Reading a binder against a HEPN-domain surface, one swap at a time

The residue to notice first on this target is a histidine, the only one in the site, set among greasy side chains and several positive charges. A binder here has to offer that histidine a polar partner while burying oily surface close by. The target is a MAE-28990/MAE-18760-like HEPN domain-containing protein from Alphaproteobacteria, and the binder is a 74-residue minibinder. Everything below, structures and rankings alike, is computed by a model; no experiment has tested any of it.

Target sequence: MALTVAQLSSQIEADLDWRHAELAVFRDLLTRDAGTGIRRRVLFRGAWAILYAHYEGFCKYSLQLMAEFLQGLPDCASLPHSTFLFVHDKSMRQAKSMATAEAYEFFRVTVEALRQAPPPVGIVETKSNLWPDLLQNILSDLDLQSYDVVPSPVLIKTLVARRNDIAHGQKVFIKDLTYYREYEDATSALMYELALAIVDRASKY
Starting binder sequence: MKEISPSDLKGSPEEWAEAMVAATVAELRKARGDPEEQEEVLKLGRHFMRFLGFSDEDIAEIERRALEEFERLR

The predicted pose of the binder on its target:
């Protein structure tokens, strides 16, 4: 059963709500009870890791929902080429592996198959680090290239870089609450803009 | 997903162009009498040819040839 725009919007909103609630708890902890010394350093590093987890987690969840929505569209042939390739990923992988003599017959079989069955849903891959450039590529694959989802790309790049260092066991110093809040705000803005972009695009098909 | 380069295809560009014209004509004939199905065939064909590495100019020419042949066989 295909996702409706209302279902898509509702599920994205619910996911955003719990993430914001968790971030608010962490922000309160840092504001009121971070302490000093090792405790403070650990709490800020932990908060940074959690902040990144919500950035990547929301992007992956919401963009996968968009992919599922696109699969349900009745006129997939009218999608932009890169989006069409994403929606029909498995079928086009078969075409890539075929010998020249078989491509003629494959085109005929593929046209018939696409007309008769829903396409397989593409998988949104965020890899180890969701760099802004990777995110832009995923947005383009999902017909979201016209939206300005990442208003602070330098801040997001730094968010990813410092989380990567933390994940590799390095002593990353997160200066203070003001510094952390700048990245929290940039992350929240990105997640909000992505939610709006997905719902807006979906409503206009 | 990465598109196929024309150099990766087994066969000459002319052989592939001829194959695509023939395949498109065959599918247009299957859709006989339904202009929405015929337009869908052309849209799918353009995606497939672009994936195979044909330029937009070559795709337009292949499509033109297919439509001419389809009309001739009516």
């Amino acid at each position: 059963m295909a996702l409706t725009v209302a279902q898509l919007s509702s599920q994205i909103e619910a996911d955003l709500d719990w993430r914001h609630a968790e971030l608010a708890v962490f922000r309160d902890l840092l504001t009121r009870d971070a302490g000093t010394g090792i405790r403070r350093r650990v709490l800020f590093r932990g908060a940074w890791a959690i902040l990144y987890a919500h950035y990547e987690g929301f992007c992956k969840y919401s963009l996968q929902l968009m992919a599922e929505f696109l699969q349900g569209l009745p006129d997939c042939a009218s999608l932009p080429h890169s989006t069409f390739l994403f929606v029909h990923d498995k079928s086009m992988r078969q075409a890539k592996s075929m010998a020249t003599a078989e491509a003629y017959e494959f085109f005929r079989v593929t046209v018939e198959a696409l007309r008769q069955a829903p396409p397989p849903v593409g998988i949104v891959e965020t890899k180890s680090n969701l760099w802004p450039d990777l995110l832009q590529n995923i947005l383009s694959d999902l017909d979201l290239q016209s939206y300005d989802v990442v208003p602070s790309p330098v801040l997001i790049k730094t968010l990813v870089a410092r989380r990567n260092d933390i994940a590799h066991g390095q002593k990353v110093f997160i200066k203070d609450l003001t510094y952390y809040r700048e990245y929290e705000d940039a992350t929240s803005a990105l997640m909000y803009e992505l939610a709006l972009a997905i719902v807006d695009r979906a409503s206009k098909y | 997903m990465k598109e196929i380069s024309p150099s990766d295809l087994k066969g000459s560009p002319e052989e592939w162009a001829e194959a695509m014209v023939a395949a498109t004509v065959a599918e247009l004939r299957k859709a006989r009498g339904d202009p929405e199905e015929q337009e869908e065939v052309l849209k799918l064909g353009r995606h497939f040819m672009r994936f195979l590495g044909f330029s937009d100019e070559d795709i337009a020419e292949i499509e033109r040839r297919a439509l001419e042949e389809f009309e001739r066989l009516r």

The histidine is target His81. In the starting design, two binder residues hydrogen-bond to it: Glu3, in the N-terminal loop, and His47, in the second helix. His47 also hydrogen-bonds to the target backbone at Ala77 and Leu79. Around this polar spot, binder Phe48 and Phe51 lie against a greasy patch that includes target Met92. At the edges, charges pair up: binder Lys43 with target Asp75, Glu27 with target Arg108, and Glu37 with target Arg115. Binder Trp16, in the first helix, covers target Thr100 and Ala103. This design is the first baseline, and each variant is compared with the best design so far.

The first variant carries E37Q + H47Y, both in the second helix. It ranks worse, and the baseline stays. Glu37 had a salt bridge to target Arg115, and His47 had its hydrogen bonds to His81 and the nearby backbone. The model no longer places the variant reliably, so its new contacts can't be read. Glutamine has no charge to offer an arginine, which probably hurts, but the two swaps can't be separated.

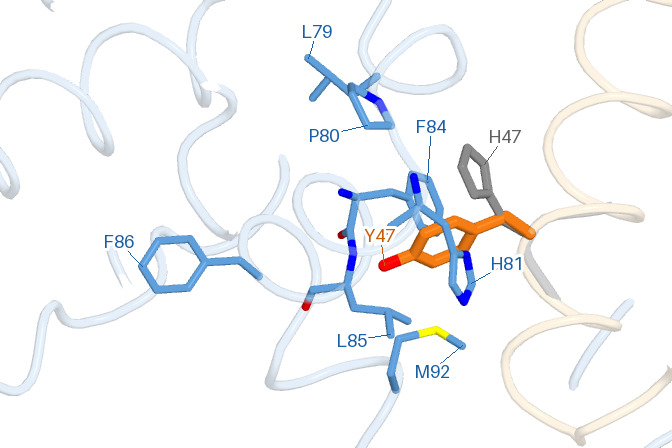
The swap H47Y, laid onto the earlier design's pose, with the old side chain in gray, the new one in orange and target residues including His81, Phe84 and Leu79 in blue. The close-ups each come from a single predicted structure, whose polar contacts are dashed; a bond that most other predictions lack is treated as absent in the text.

The next variant combines A23L, in the first helix, with K43R, in the second. It also ranks worse than the baseline, which is kept. Ala23 is a small residue against target Tyr104 and Phe107, while Lys43 pairs with target Asp75 and hydrogen-bonds to Ser78. The binder's placement is again uncertain. Arginine keeps the positive charge, so charge alone doesn't explain the result; the extra bulk at either position may be the trouble.

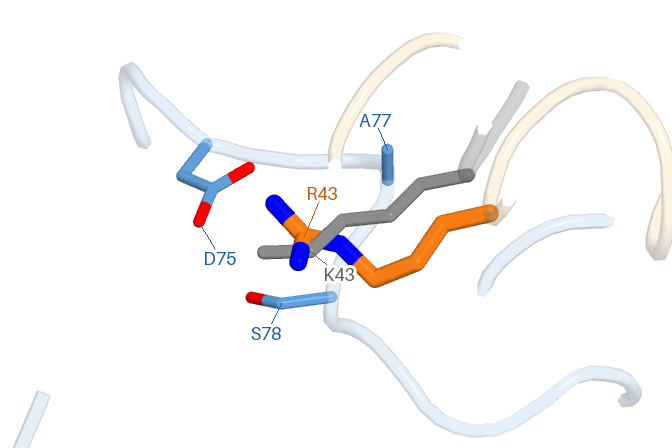
The swap K43R beside target Asp75, Ala77 and Ser78.

Four swaps come together in the following variant: S12T in the loop, A19V in the first helix, and E40F and M49I in the second. It ranks better and becomes the new baseline. Positions 12 and 49 have no steady target contact before or after. Val19 now reaches target Thr100 and Ala103 as well as Tyr104, and Phe40 rests on Ala77, where Glu40 made only slight contact. More greasy surface is covered, a likely reason for the gain, though no single swap can claim it.

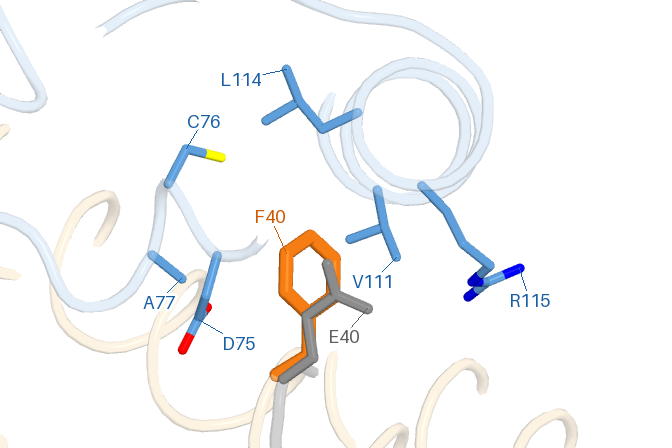
The swap E40F, with target Ala77, Leu114 and Arg115 among the residues drawn.

Next come K10Y, in the loop, K30Q, in the first helix, and K43Q + H47W, in the second. This variant ranks far worse, so the baseline is unchanged. In the baseline, Lys10 hydrogen-bonds to the target backbone at Ser97, Lys30 pairs with target Glu112 although Arg108 is also close, Lys43 pairs with Asp75, and His47 holds His81. The model loses track of where the variant sits. Two lysines that pair with acidic residues become neutral, which plausibly weakens the predicted interface, but four swaps at once leave the cause open.

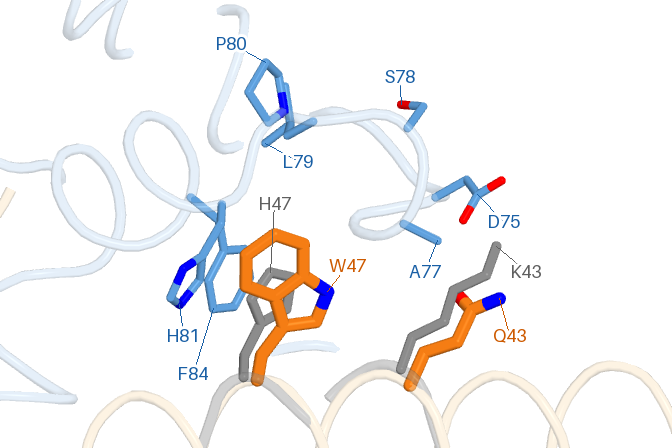
The swaps H47W and K43Q, drawn with target Asp75, Ser78, His81 and Phe84.

The next variant has M20L in the first helix and K43S + L44R + R50Y in the second. Predicted affinity is far lower, and the baseline stands. Leu44 is buried against target Phe84, Phe107, Val111 and Leu114, Met20 touches Phe107, and Arg50 lies by His81. No dependable pose emerges for the variant. Putting a charged arginine into Leu44's oily pocket is the most obvious suspect, and serine also gives up Lys43's charge.

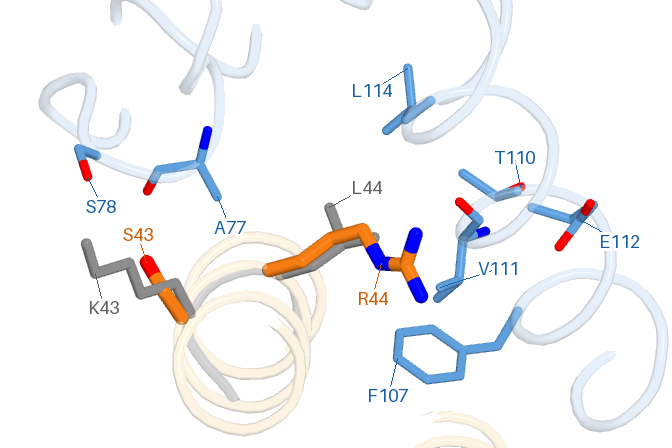
The swap L44R, shown with K43S on the earlier design's pose, near target Phe107, Val111 and Leu114.

Then E3A, in the loop, A22S + E27R, in the first helix, and H47Y, in the second, are tried together. The variant is predicted to impair binding badly, and it is not carried forward. Glu3 and His47 both hydrogen-bond to target His81, Ala22 sits on Tyr104, and Glu27 pairs with Arg108. The new contacts can't be read with any trust. Arginine at position 27 would meet a like charge, and alanine at position 3 can't make the side-chain hydrogen bond; either could contribute.

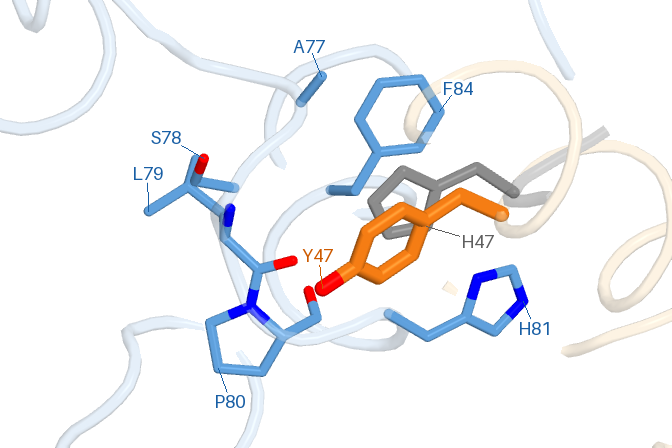
The swap H47Y, laid onto the earlier design's pose, near target Leu79, His81 and Phe84.

A smaller variant pairs K2L, in the loop, with F48A, in the second helix. It ranks far worse, and the baseline remains. Lys2 only grazes target Lys96, whereas Phe48 fills space against Met92, Phe106 and Phe107. The model is unsure where this variant docks. Alanine is much too small to replace a phenylalanine's greasy surface, which is the likelier cause, though K2L was not tested apart from it.

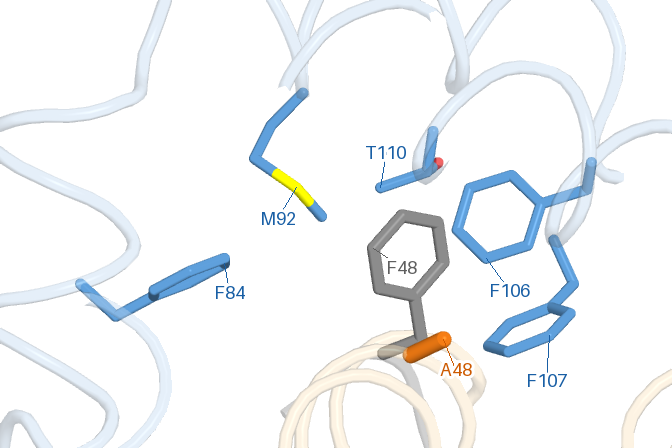
The swap F48A among target Met92, Phe106 and Phe107.

The next variant joins E3R in the loop, V19A in the first helix, and E37A + F51R in the second. It falls far below the baseline, which is retained. Glu3 bonds to His81, Val19 covers Thr100, Ala103 and Tyr104, Glu37 pairs with Arg115, and Phe51 lies on Leu85, Met92, Ala95 and Lys96. The variant's pose is unreliable. An arginine at position 51 trades greasy surface for a positive charge near target Lys96, a poor exchange, but three other contacts change too.

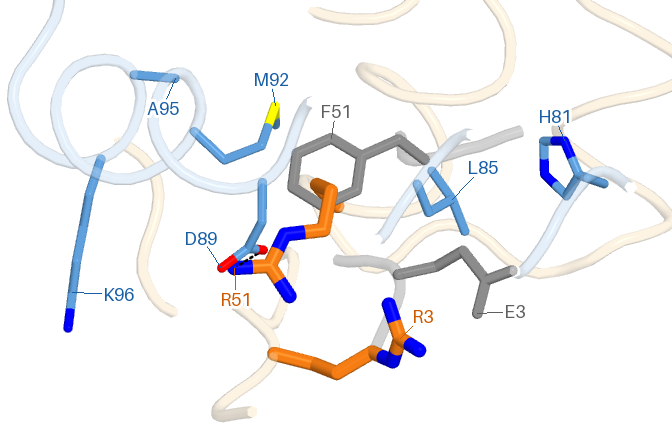
The swaps F51R and E3R near target His81, Leu85, Met92 and Lys96.

Now a single swap, L52F, in the second helix. It ranks better than the baseline and replaces it. Leu52 has no steady target contact; Phe52 just brushes target Ala95 and Ala103. Lys43, elsewhere, also comes to rest against Ser78. These changes are slight, and the contacts don't really account for the gain.

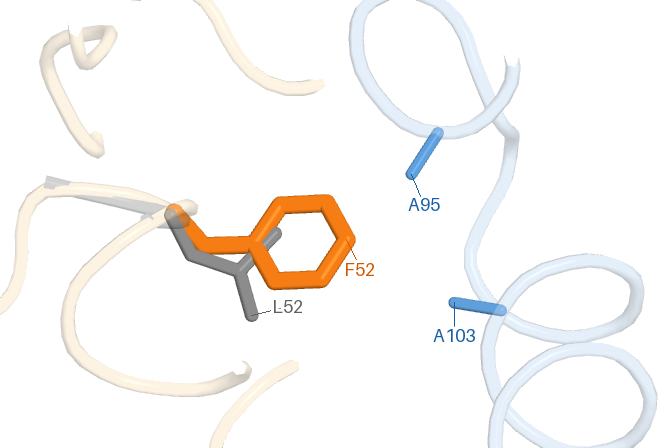
The swap L52F beside target Ala95 and Ala103.

Another single swap follows: W16F, in the first helix. It ranks worse, and the baseline holds. Trp16 spreads over target Met98, Ala99, Thr100 and Ala103, while Phe16 keeps only Thr100 and Ala103. Some contacts made by Glu3, Phe40 and Lys43 disappear as well. The smaller ring probably covers too little of the surface.

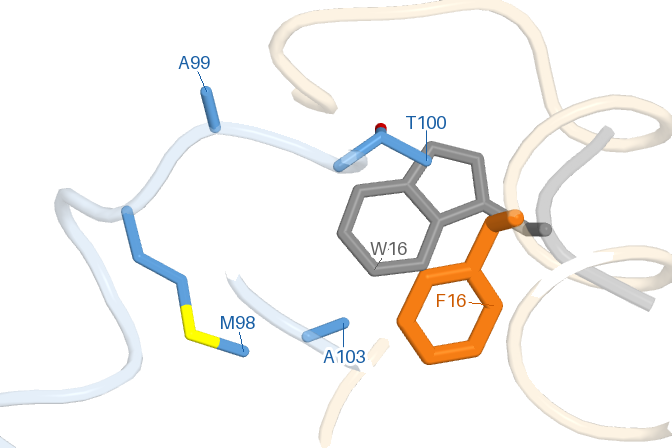
The swap W16F over target Met98, Ala99, Thr100 and Ala103.

The next variant holds V19L + A23T in the first helix and F40V + F51M in the second. It is predicted to bind much more weakly, so the baseline stays. All four positions touch the target: Val19 and Ala23 near Tyr104, Phe40 on Ala77 and Leu114, and Phe51 on the Leu85 and Met92 patch. The model gives no trustworthy placement. Two aromatic rings are lost at once, which may matter, but the blame can't be divided.

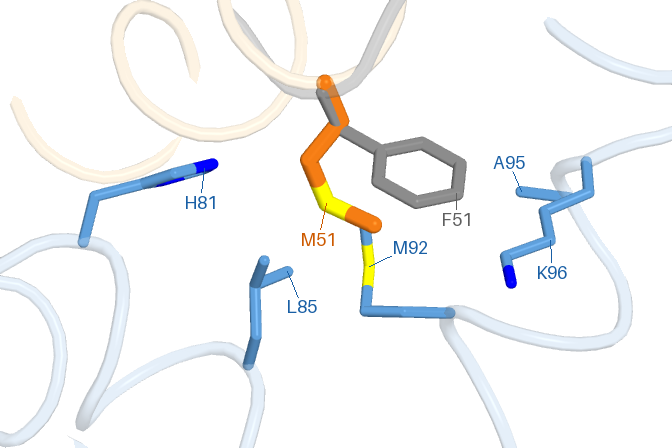
The swap F51M, laid onto the earlier design's pose, near target Leu85, Met92 and Lys96.

E3D, in the loop, is then paired with T24L, in the first helix. The variant ranks better and becomes the baseline. Asp3 keeps the hydrogen bond to target His81 with a shorter side chain, and Leu24 settles on Phe107, where Thr24 had little contact. Met1 also gains contact with Lys96. The added greasy contact at position 24 is a reasonable explanation, but the two swaps are not separated.

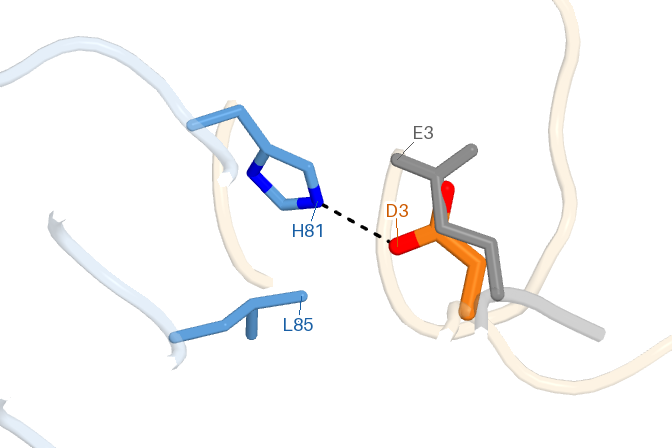
The swap E3D beside target His81 and Leu85.

Next are K10A, in the loop, L24I, in the first helix, and F48Y + F51D, in the second. Predicted affinity is far lower, and the baseline is kept. Ile24 still touches Phe107. Tyr48 loses Met92 and Thr110, Ala10 has only slight contact, and Met1 loses its contacts with Asp89, Met92 and Lys96. Asp51 gains a salt bridge to target Arg93 but gives up Met92, Ala95 and Lys96. The new charge pair apparently doesn't repay the lost greasy contact.

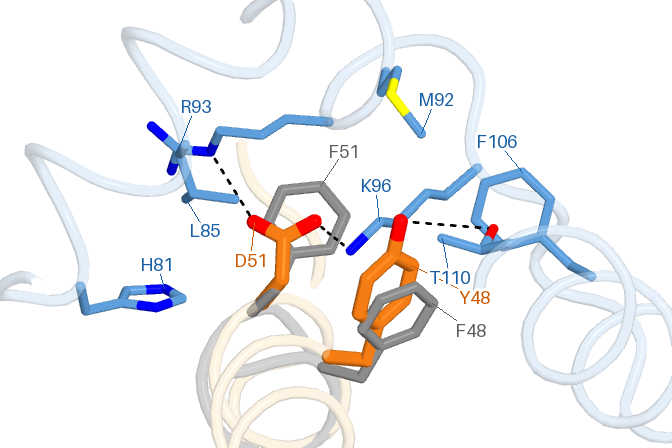
The swaps F48Y and F51D, with target Met92, Arg93 and Phe106 among the residues drawn.

F51Q is tested alone, and it ranks far worse; the baseline does not change. Gln51 still reaches target Leu85 and Met92 but loses Ala95 and Lys96. Met1 lets go of Asp89 and Met92, and Asp3 loses its bond to His81. Since nothing else is swapped, the drop belongs to position 51, where a polar side chain seems a poor match for a greasy patch.

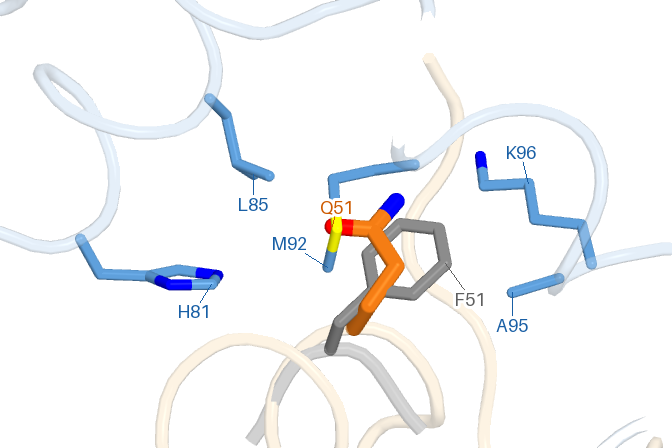
The swap F51Q near target Leu85, Met92, Ala95 and Lys96.

The next variant combines A23I, in the first helix, with F48V, in the second. It ranks worse, leaving the baseline in place. Ile23 adds contact with target Ala103, but Val48 keeps only Phe107, losing Met92, Phe106 and Thr110. Val19, Met20 and Leu24 each lose a contact too. Valine is probably too small to fill the space left by phenylalanine, though the bulkier Ile23 may also disturb the fit.

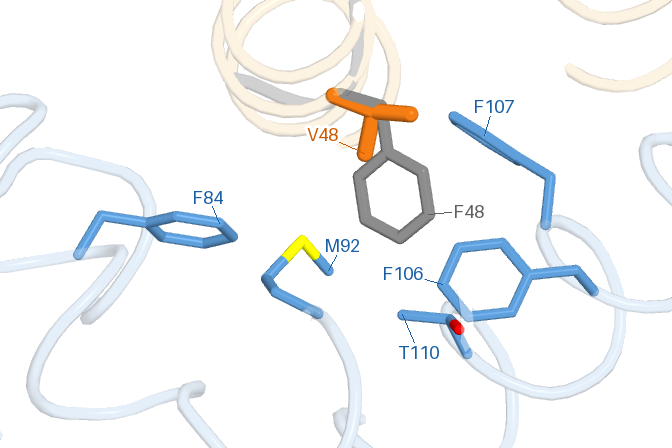
The swap F48V among target Met92, Phe106, Phe107 and Thr110.

K10G, in the loop, W16L + L24I, in the first helix, and V41I, in the second, come next. The variant ranks level with the baseline, which is kept. Leu16 retains only target Thr100, and Gly10 loses Ser97 and Ala99. In return, Ile41 rests on Phe107, and binder Leu9 gains Ala99 and backbone hydrogen bonding with Thr100. These gains may offset the losses, so the tie doesn't show that Trp16 is dispensable.

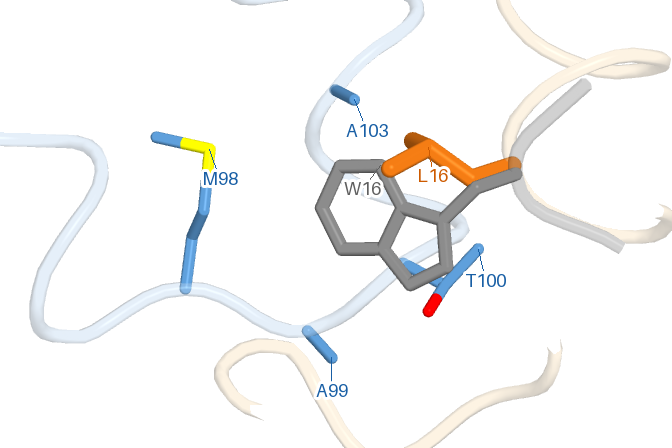
The swap W16L near target Met98, Ala99, Thr100 and Ala103.

Then D3L, in the loop, is combined with A22I, in the first helix. It ranks far worse, and the baseline remains. Asp3 hydrogen-bonds to target His81; Leu3 can't, and merely skims His81 and Leu85. Ile22 still touches Tyr104, as Ala22 does. Losing the polar partner is a plausible cause, with the extra bulk at position 22 a second possibility.

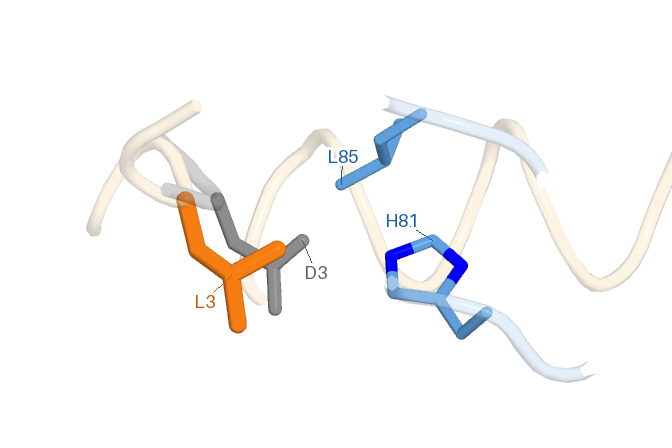
The swap D3L beside target His81 and Leu85.

The last variant brings K43H + F51W, both in the second helix. It ranks far worse, so the baseline is final. His43 touches Ala77 and Ser78 but loses the salt bridge to Asp75 and the hydrogen bond to Ser78. Trp51 keeps every one of Phe51's listed contacts, so contacts alone don't show a fault there. The lost charge pair is the clearer suspect.

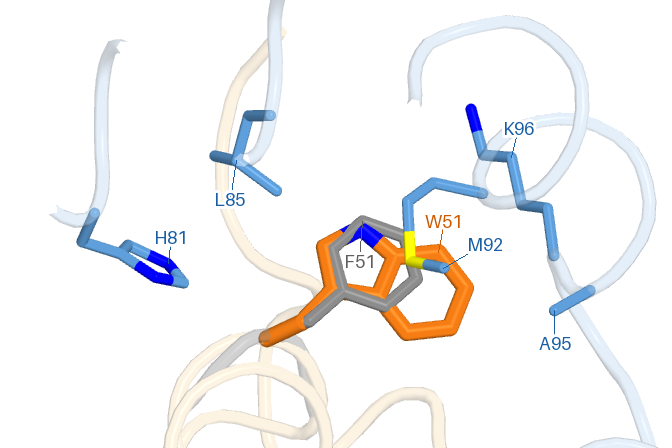
The swap F51W near target Leu85, Met92, Ala95 and Lys96.

The overall best is therefore the variant that introduced E3D + T24L, built on the earlier gains. It carries S12T, A19V, E40F, M49I, L52F, E3D and T24L, and it ranks far better than the starting design.

Final binder sequence: MKDISPSDLKGTPEEWAEVMVAALVAELRKARGDPEEQEFVLKLGRHFIRFFGFSDEDIAEIERRALEEFERLR

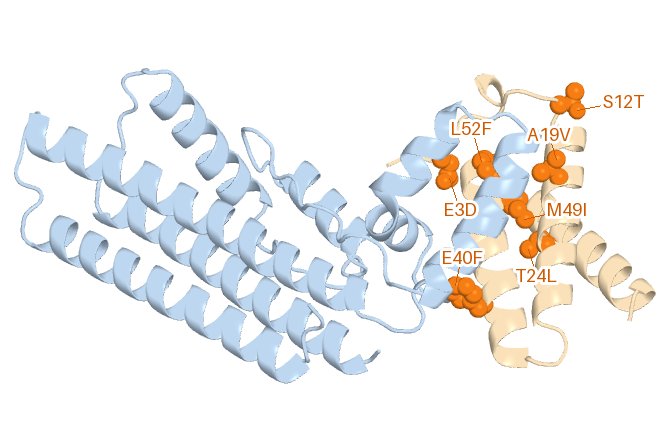
The whole final complex, with the target in pale blue, the binder in pale orange and the side chains that differ from the start as orange spheres.

What does this target want from a binder? The predictions favor a phenylalanine at position 51, against target Leu85, Met92, Ala95 and Lys96. Arginine, methionine, aspartate, glutamine and tryptophan all rank far worse there, though only glutamine was tested alone. Phenylalanine also looks best at position 48, against Met92, Phe106 and Phe107: alanine, tyrosine and valine all lose, always alongside other swaps. Leucine at 44 belongs in the same greasy layer, and its one replacement, a charged arginine, came in a variant that failed badly.

Near His81, the predictions favor a short acidic side chain at position 3 and histidine at 47. Alanine, arginine and leucine at 3, and tyrosine and tryptophan at 47, appear only in losing variants, never alone. Lysine at 43 suits Asp75 and Ser78, and arginine, glutamine, serine and histidine all fare worse in combination. Acidic residues at 27 and 37 suit Arg108 and Arg115, with the same doubt.

On the first helix, a broad tryptophan at 16 is favored over phenylalanine, although leucine ties when other swaps accompany it. Position 23 seems to want to stay small, valine fits at 19, and a greasy residue suits 24, facing Phe107. Phenylalanine at 40 and 52 came with gains, the second without a clear reason. Above all, avoid putting polar or charged groups into the greasy patch, shrinking its aromatic rings, or giving up the charge pairs at its edges.